A minibinder on the helical face of a putative structural protein

The surface covered by the binder was a helical stretch near the C-terminus of a putative structural protein from metagenomes, whose sequence here may represent a single domain. It mixed charged side chains with aliphatic and aromatic ones, and the 66-residue binder laid two helices against it.

Target sequence: MRKVNIGEEHCTMVMCKDEPGAGGACHEYLVRASNDTVVFANVSFQNGAIKENGVNGCQNEDLIAIVINRLQGFQSGDFNCRENAIAITKLEEAMLWLNKRTNDRISRGVEGMSVV

Starting binder: DIEFYEAEIRSLQHLIRLAQAFLQEAEDDGDDSEHARREIQNFREHLARKRRRLRRVQAELRRAQQ

Backbone model:
């Protein structure tokens, strides 16, 4: 299990539980308390082609959608701020690019396969 | 404070440009499937929301400059 060192660490940490697969990506992660054994999230990503293995995990887009939705919630109340508005906009831009890649792979009949 | 309004405006303009380009590609494909029609509608709804947000932030900036 390896610590993911992206972003500032405050009170939680992100751990990678598995080794990179054929495409170079890991598929199993968790989020835990930094100074405790409490696990707050377990994330299992799609592992292997959907046509061959069925849907067996989430997509990158799913996690980004969760974050966008939470930030939108803050924007509806007293926690509304410019930083969150800009973060939402940047995450939506990222979603456009990720969806474009996914749609291009669907067009080529390769989405979920180990082919680039 | 004005700098933050300007940053959001730039981000919204960039997002709108990208989404419009993706919408144009989807429309140009001529795909008549239910999936393609839903995708186009989703792009149109997303763009409408972001254009409204852009107008709102631009108005806020104008008021902050008075």
């Amino acid at each position: 299990m390896r610590k993911v060192n992206i972003g500032e660490e405050h009170c939680t940490m992100v751990m990678c539980k598995d080794e990179p697969g054929a495409g170079g990506a890991c598929h199993e992660y968790l989020v835990r308390a930094s100074n405790d054994t409490v696990v707050f999230a377990n994330v299992s990503f799609q592992n292997g082609a959907i046509k061959e293995n069925g849907v067996n995990g989430c997509q990158n887009e799913d996690l980004i959608a969760i974050v966008i939705n939470r930030l939108q919630g803050f924007q509806s109340g007293d926690f509304n701020c410019r930083e969150n508005a800009i973060a939402i906009t940047k995450l939506e831009e990222a979603m456009l690019w990720l969806n474009k890649r996914t749609n291009d792979r669907i067009s080529r009949g390769v989405e979920g396969m180990s082919v680039v | 404070d004005i700098e933050f309004y300007e940053a959001e405006i730039r981000s919204l303009q960039h997002l709108i440009r990208l989404a419009q380009a993706f919408l144009q590609e989807a429309e140009d494909d001529g795909d008549d499937s239910e999936h393609a029609r839903r995708e186009i509608q989703n792009f149109r709804e997303h763009l409408a929301r972001k254009r409204r947000r852009l107008r709102r932030v631009q108005a806020e900036l104008r008021r902050a400059q008075q």

All structures, and all gains, losses and neutral effects reported here, were computed estimates rather than measurements. The binder's first helix ran along the target from R82 past T89 to W97 and K100, while its second reached target E92 and N103. Each variant was built from the current lead, initially the starting binder, and compared with it.

The first variant combined L15S and E25K. In the binder's first helix, L15 had rested against target T89, E92, E93 and L96, and E25 had formed a salt bridge with target K100. With these swaps, predicted affinity fell. No reliable complex emerged. Serine would leave a gap and lysine would face a like charge, so either could have been responsible.

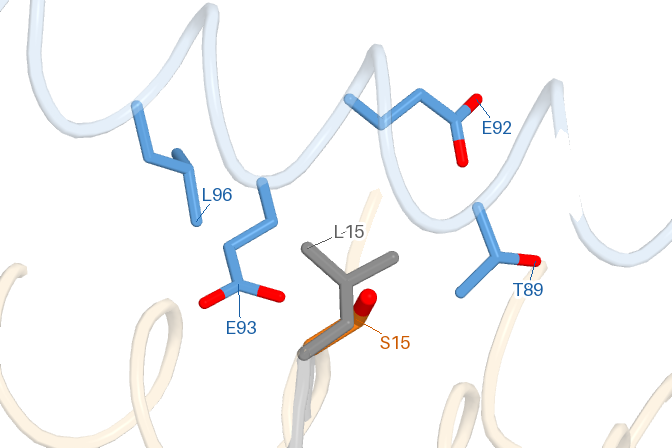
L15S overlaid on the earlier pose near target T89, E92, E93 and L96, with the old side chain gray, the new one orange and target residues blue. In every panel, a dashed line is a polar contact in that particular model; only those that persist from model to model count as bonds in the text.

L15K changed the same central leucine on its own. When it was modeled, the complex was destabilized. The binder's placement became uncertain. Although target E92 and E93 offered opposite charges, the site probably suited a compact nonpolar group better than an amine that is costly to strip of water.

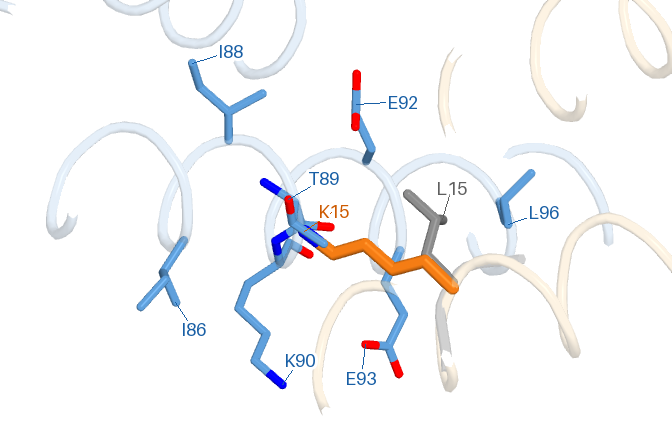
L15K overlaid on the earlier pose, with target T89, E92, E93 and L96 among its neighbors.

E8D and S11Q came together. Binder E8 had lain against target R82 and I86, forming a salt bridge with the arginine, while S11 touched target T89 and hydrogen-bonded to K90. The variant was expected to bind much as before, and was not kept. Q11 preserved the serine's partners, but the shorter D8 only grazed target A85 and T89. Binder R53 replaced K50 in a salt bridge with target E92, so rearrangement may have offset the losses.

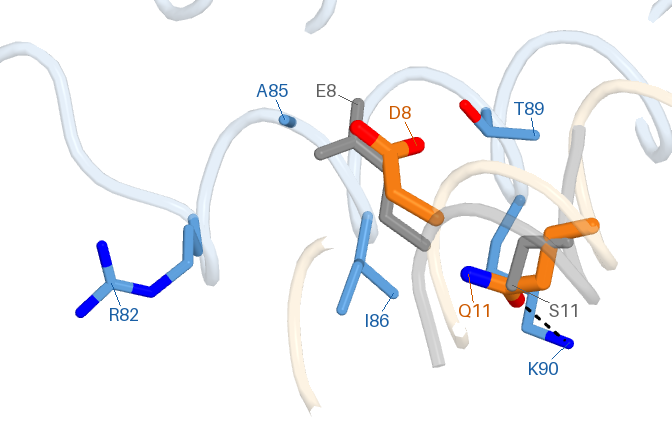
S11Q and E8D beside target R82, A85, I86, T89 and K90.

L15R was paired with F22L, replacing the central leucine and a ring that had covered target L96, W97 and K100. The predicted effect was unfavorable. No dependable pose was found. A third polar replacement at binder position 15 fitted a need for nonpolar packing, though the smaller side chain at 22 may also have mattered.

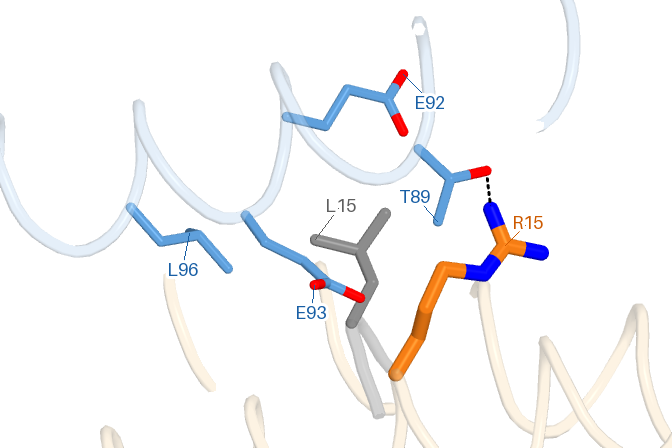
L15R with target T89, E92, E93 and L96.

F4M altered a residue near the binder's N-terminus that had leaned on target R82. Through this swap, computed affinity rose, and the variant became the current lead. Methionine kept that contact and also reached target E83, perhaps because a flexible chain followed the surface more closely than a rigid ring.

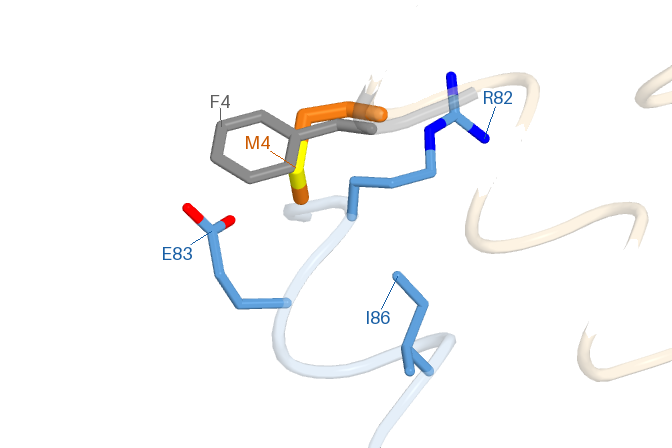
F4M near target R82, E83 and I86.

E39Q removed the charge from a second-helix residue that had hydrogen-bonded to target N103. The modeled complex was greatly destabilized. The binder no longer settled in a well-defined position. Glutamine can also form hydrogen bonds, so the size of the loss suggested that the carboxylate itself mattered.

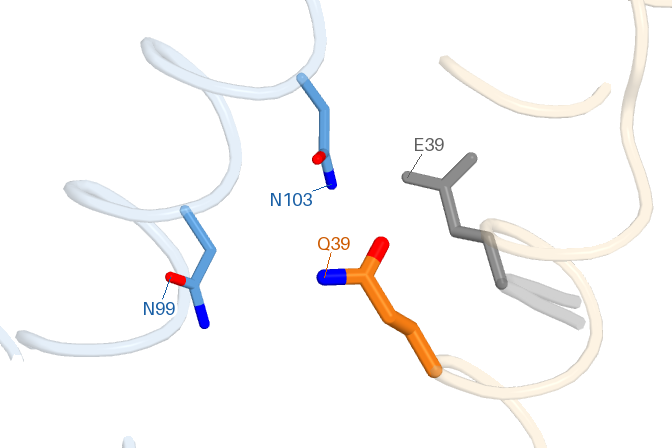
E39Q overlaid on the earlier pose beside target N99 and N103.

The next variant carried L18V and E60G. Binder L18 had nestled against target E93, L96 and W97, and E60, in the second helix, had paired with target R82. The variant was predicted to bind far less avidly. Its docking could not be resolved. Valine shortens the nonpolar reach, glycine removes the charge, and both favor helices less, so the blame could not be assigned.

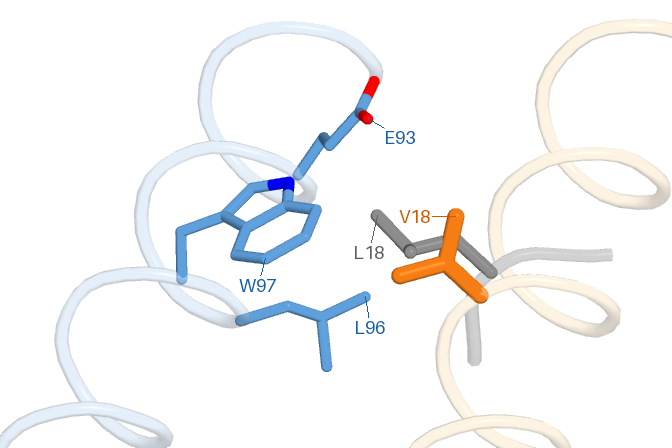
L18V with target E93, L96 and W97.

L12Y enlarged a first-helix residue that had only brushed target T89. The computed effect was unfavorable. Tyrosine did rest on T89 and hydrogen-bond to target E92, but binder Y5 and E8 lost their packing against target R82. The new contacts apparently came at the expense of better ones.

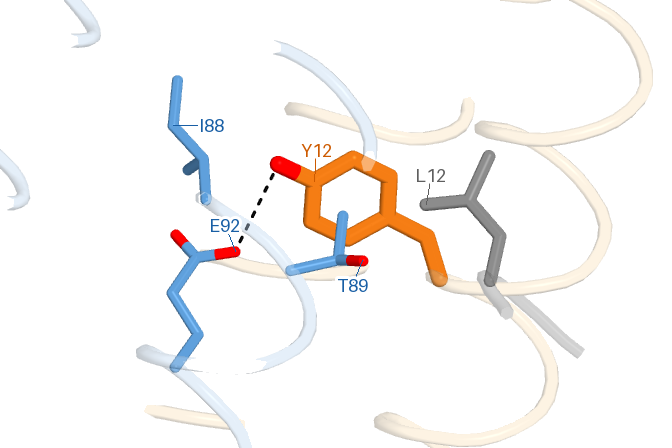
L12Y beside target I88, T89 and E92.

F43W enlarged a second-helix ring that had lightly touched target L96. With this swap, predicted affinity dropped. Tryptophan found no lasting contact, and the bond from binder E39 to target N103 disappeared. The larger ring may have disturbed that end of the interface.

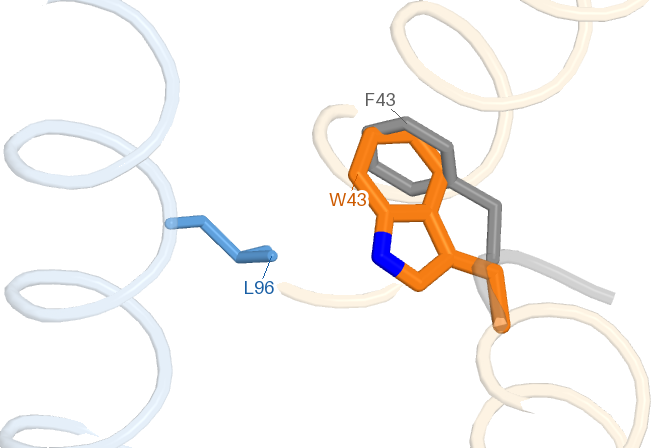
F43W near target L96.

S11A was combined with E25Q. In the current lead, S11 lay against target T89, and E25 still paired with target K100. When the swaps were modeled, the complex was stabilized, and this variant took the lead. A11 kept the contact with T89, while Q25 made no persistent one. Alanine's preference for helices may have helped, though neither swap was isolated. The salt bridge was evidently dispensable here.

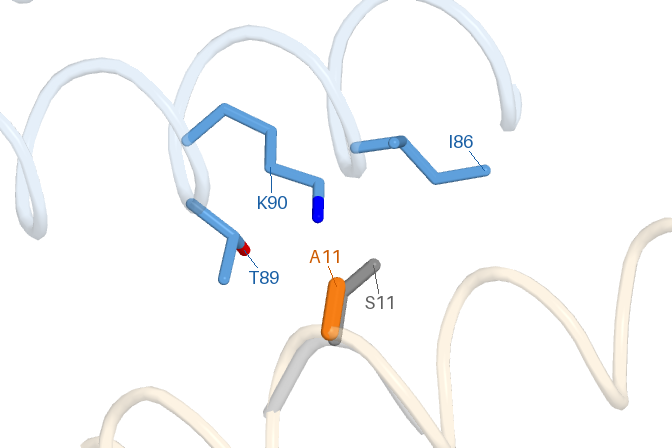
S11A with target I86, T89 and K90.

Y5I replaced a binder ring that had rested on target R82. The variant was expected to bind much less avidly. No trustworthy arrangement emerged. An aromatic face can lie along an arginine side chain, which short, branched isoleucine probably could not reproduce.

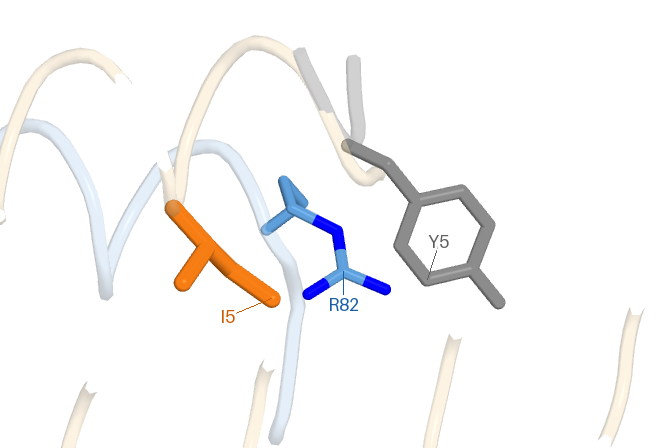
Y5I overlaid on the earlier pose beside target R82.

L12Y was then tried in the current lead, where the leucine still just grazed target T89. The predicted effect was strongly unfavorable. Tyrosine met target T89 and hydrogen-bonded to E92, but the binder shifted. Its M4 moved toward target N80, C81 and A85, and its Y5 and E8 again lost their packing on R82, suggesting that the ring displaced the helix in this setting.

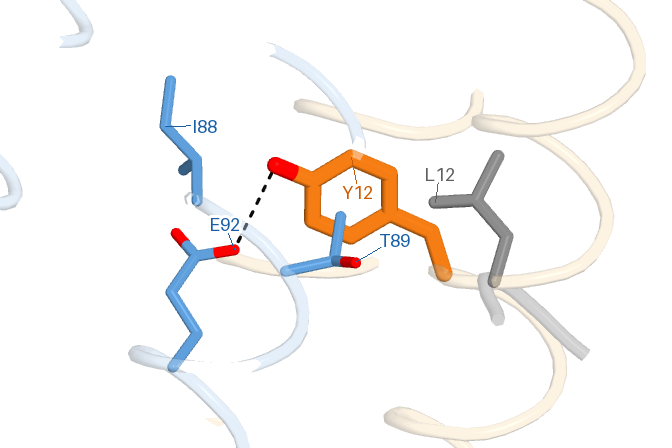
L12Y among target I88, T89 and E92.

Another variant joined L12Y to H35N and H46L. Binder L12 had skimmed target T89, while in the second helix H35 had no regular partner and H46 lay against target E92. Through these swaps, computed affinity rose, and all were carried into the current lead.

L46 touched both E92 and L96 of the target, Y12 rested on T89 without bonding to E92, and N35 stayed clear. Binder F43 closed onto target L96, R49 formed a salt bridge with E92, and K50 hydrogen-bonded to T89. Target R82 lost its salt bridge to binder E60, but also the nearby like charge of binder R53. Leucine may have seated the second helix in a way that accommodated the tyrosine, although its contribution was not separated from the others.

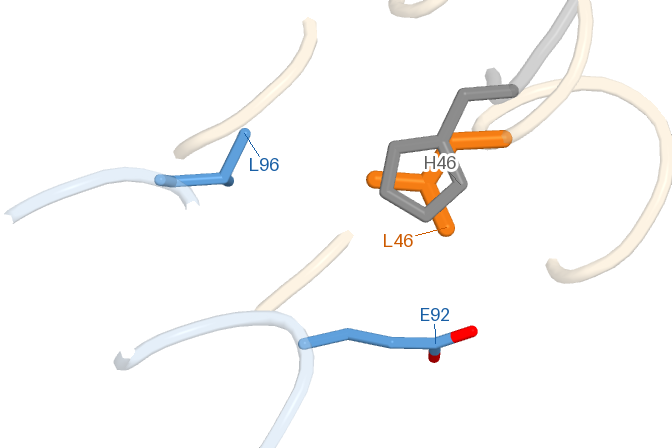
H46L with target E92 and L96.

A7E and Q41R changed a first-helix alanine at the fringe of target I86 and a second-helix glutamine with no stable target contact. The modeled complex was essentially unaffected, and the current lead stayed. E7 lay against I86 and R41 remained unengaged, as might be expected of peripheral positions.

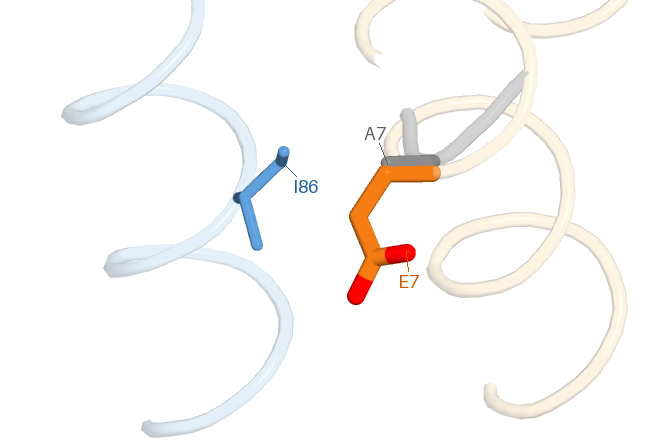
A7E beside target I86.

Y5I, A7E and E39Q were applied together, at binder residues that had met target R82, the edge of I86, and N103, respectively. The variant was predicted to bind far less avidly. In a shifted pose, I5 lost hold of the target and Q39 merely grazed target L96. E7 formed a salt bridge with R82 while binder E8 lost its own, so the new ion pair seemed only a substitution.

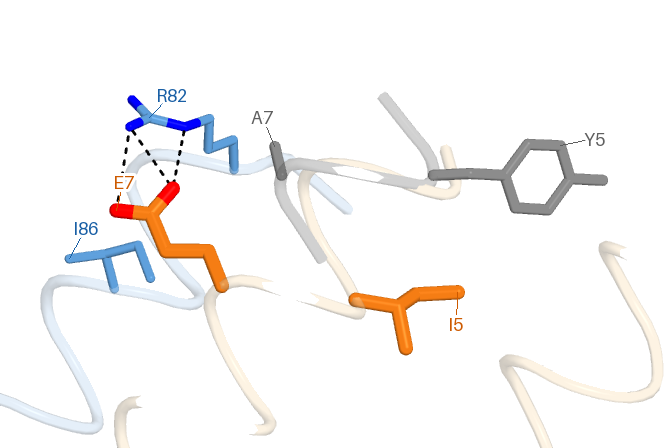
A7E and Y5I near target R82 and I86, with the old binder overlaid on the new pose.

Y5I and E39Q were also tested as a pair, replacing the ring on target R82 and the carboxylate at target N103. The computed effect was strongly unfavorable. No credible pose remained, consistent with the loss of an anchor at each end of the site.

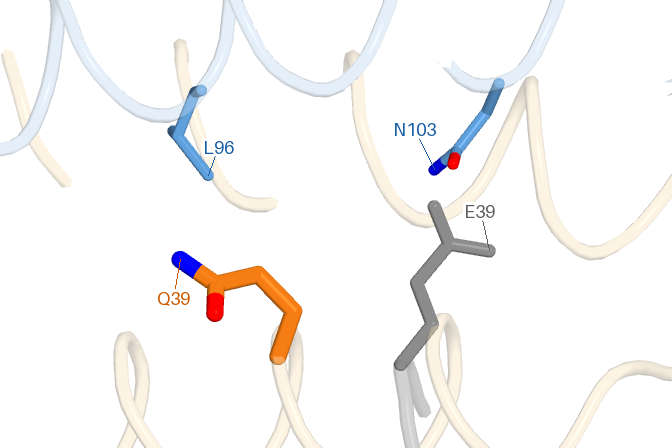
E39Q overlaid on the earlier pose near target L96 and N103.

Y5D, F22V and K50Y came next. Binder Y5 had lain on target R82, F22 had covered L96, W97 and K100, and K50 had bonded to T89 and E92. With these swaps, predicted affinity fell sharply. The binder's position was left undetermined. Aspartate's charge, though complementary to R82, did not rescue a variant that had given up two aromatic contacts and a salt bridge, any of which could have mattered.

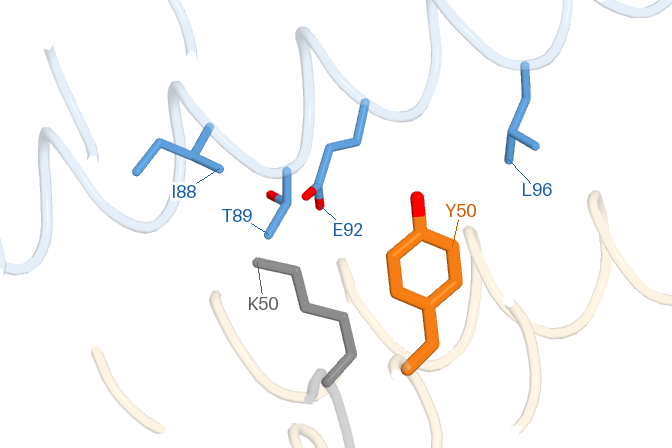
K50Y with target I88, T89, E92 and L96.

Y5I was paired with A7E, altering the binder's contacts with target R82 and the margin of I86. When this was modeled, the complex was greatly destabilized. The pose shifted, I5 found no firm partner, and E7 again took over the R82 salt bridge from binder E8. Since A7E had been tolerated alongside Q41R, losing the tyrosine was the likelier cause.

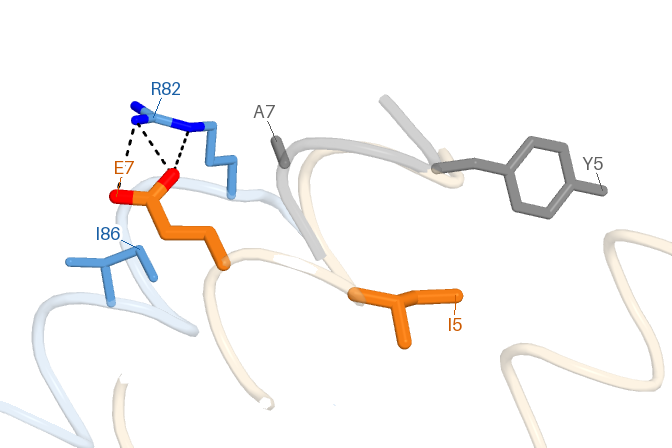
A7E and Y5I beside target R82 and I86, with the old binder overlaid on the new pose.

The best design overall carried F4M, S11A, L12Y, E25Q, H35N and H46L. It was predicted to bind far better than the starting binder, with a confidently modeled interface.

Final binder: DIEMYEAEIRAYQHLIRLAQAFLQQAEDDGDDSENARREIQNFRELLARKRRRLRRVQAELRRAQQ

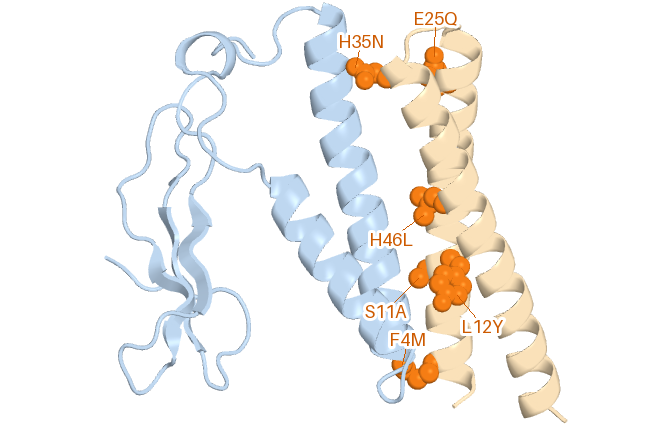
The final complex, with the target pale blue, the binder pale orange and side chains that differ from the start as orange spheres.

The predictions favored a binder held at both ends of the site, with nonpolar packing between. At target R82, they favored methionine at binder position 4 and tyrosine at 5, beside a salt bridge from E8 that was less clearly required. At target N103, they favored glutamate at 39 over its neutral amide. Across target T89, E92, E93, L96 and W97, the preferred binder offered L15, L18, F22, F43 and L46, bordered by H14 bonding to target E93 and by R49 and K50 pairing with E92. Alanine sufficed at 11, while tyrosine at 12 was accepted only in company with N35 and L46.

The predictions argued against polar or charged side chains at binder position 15, loss of the ring at 5 and tryptophan at 43. Smaller residues at 18 and 22 also looked risky, though they were tested only in combinations. Added contacts were not favored when they loosened the existing hold on target R82.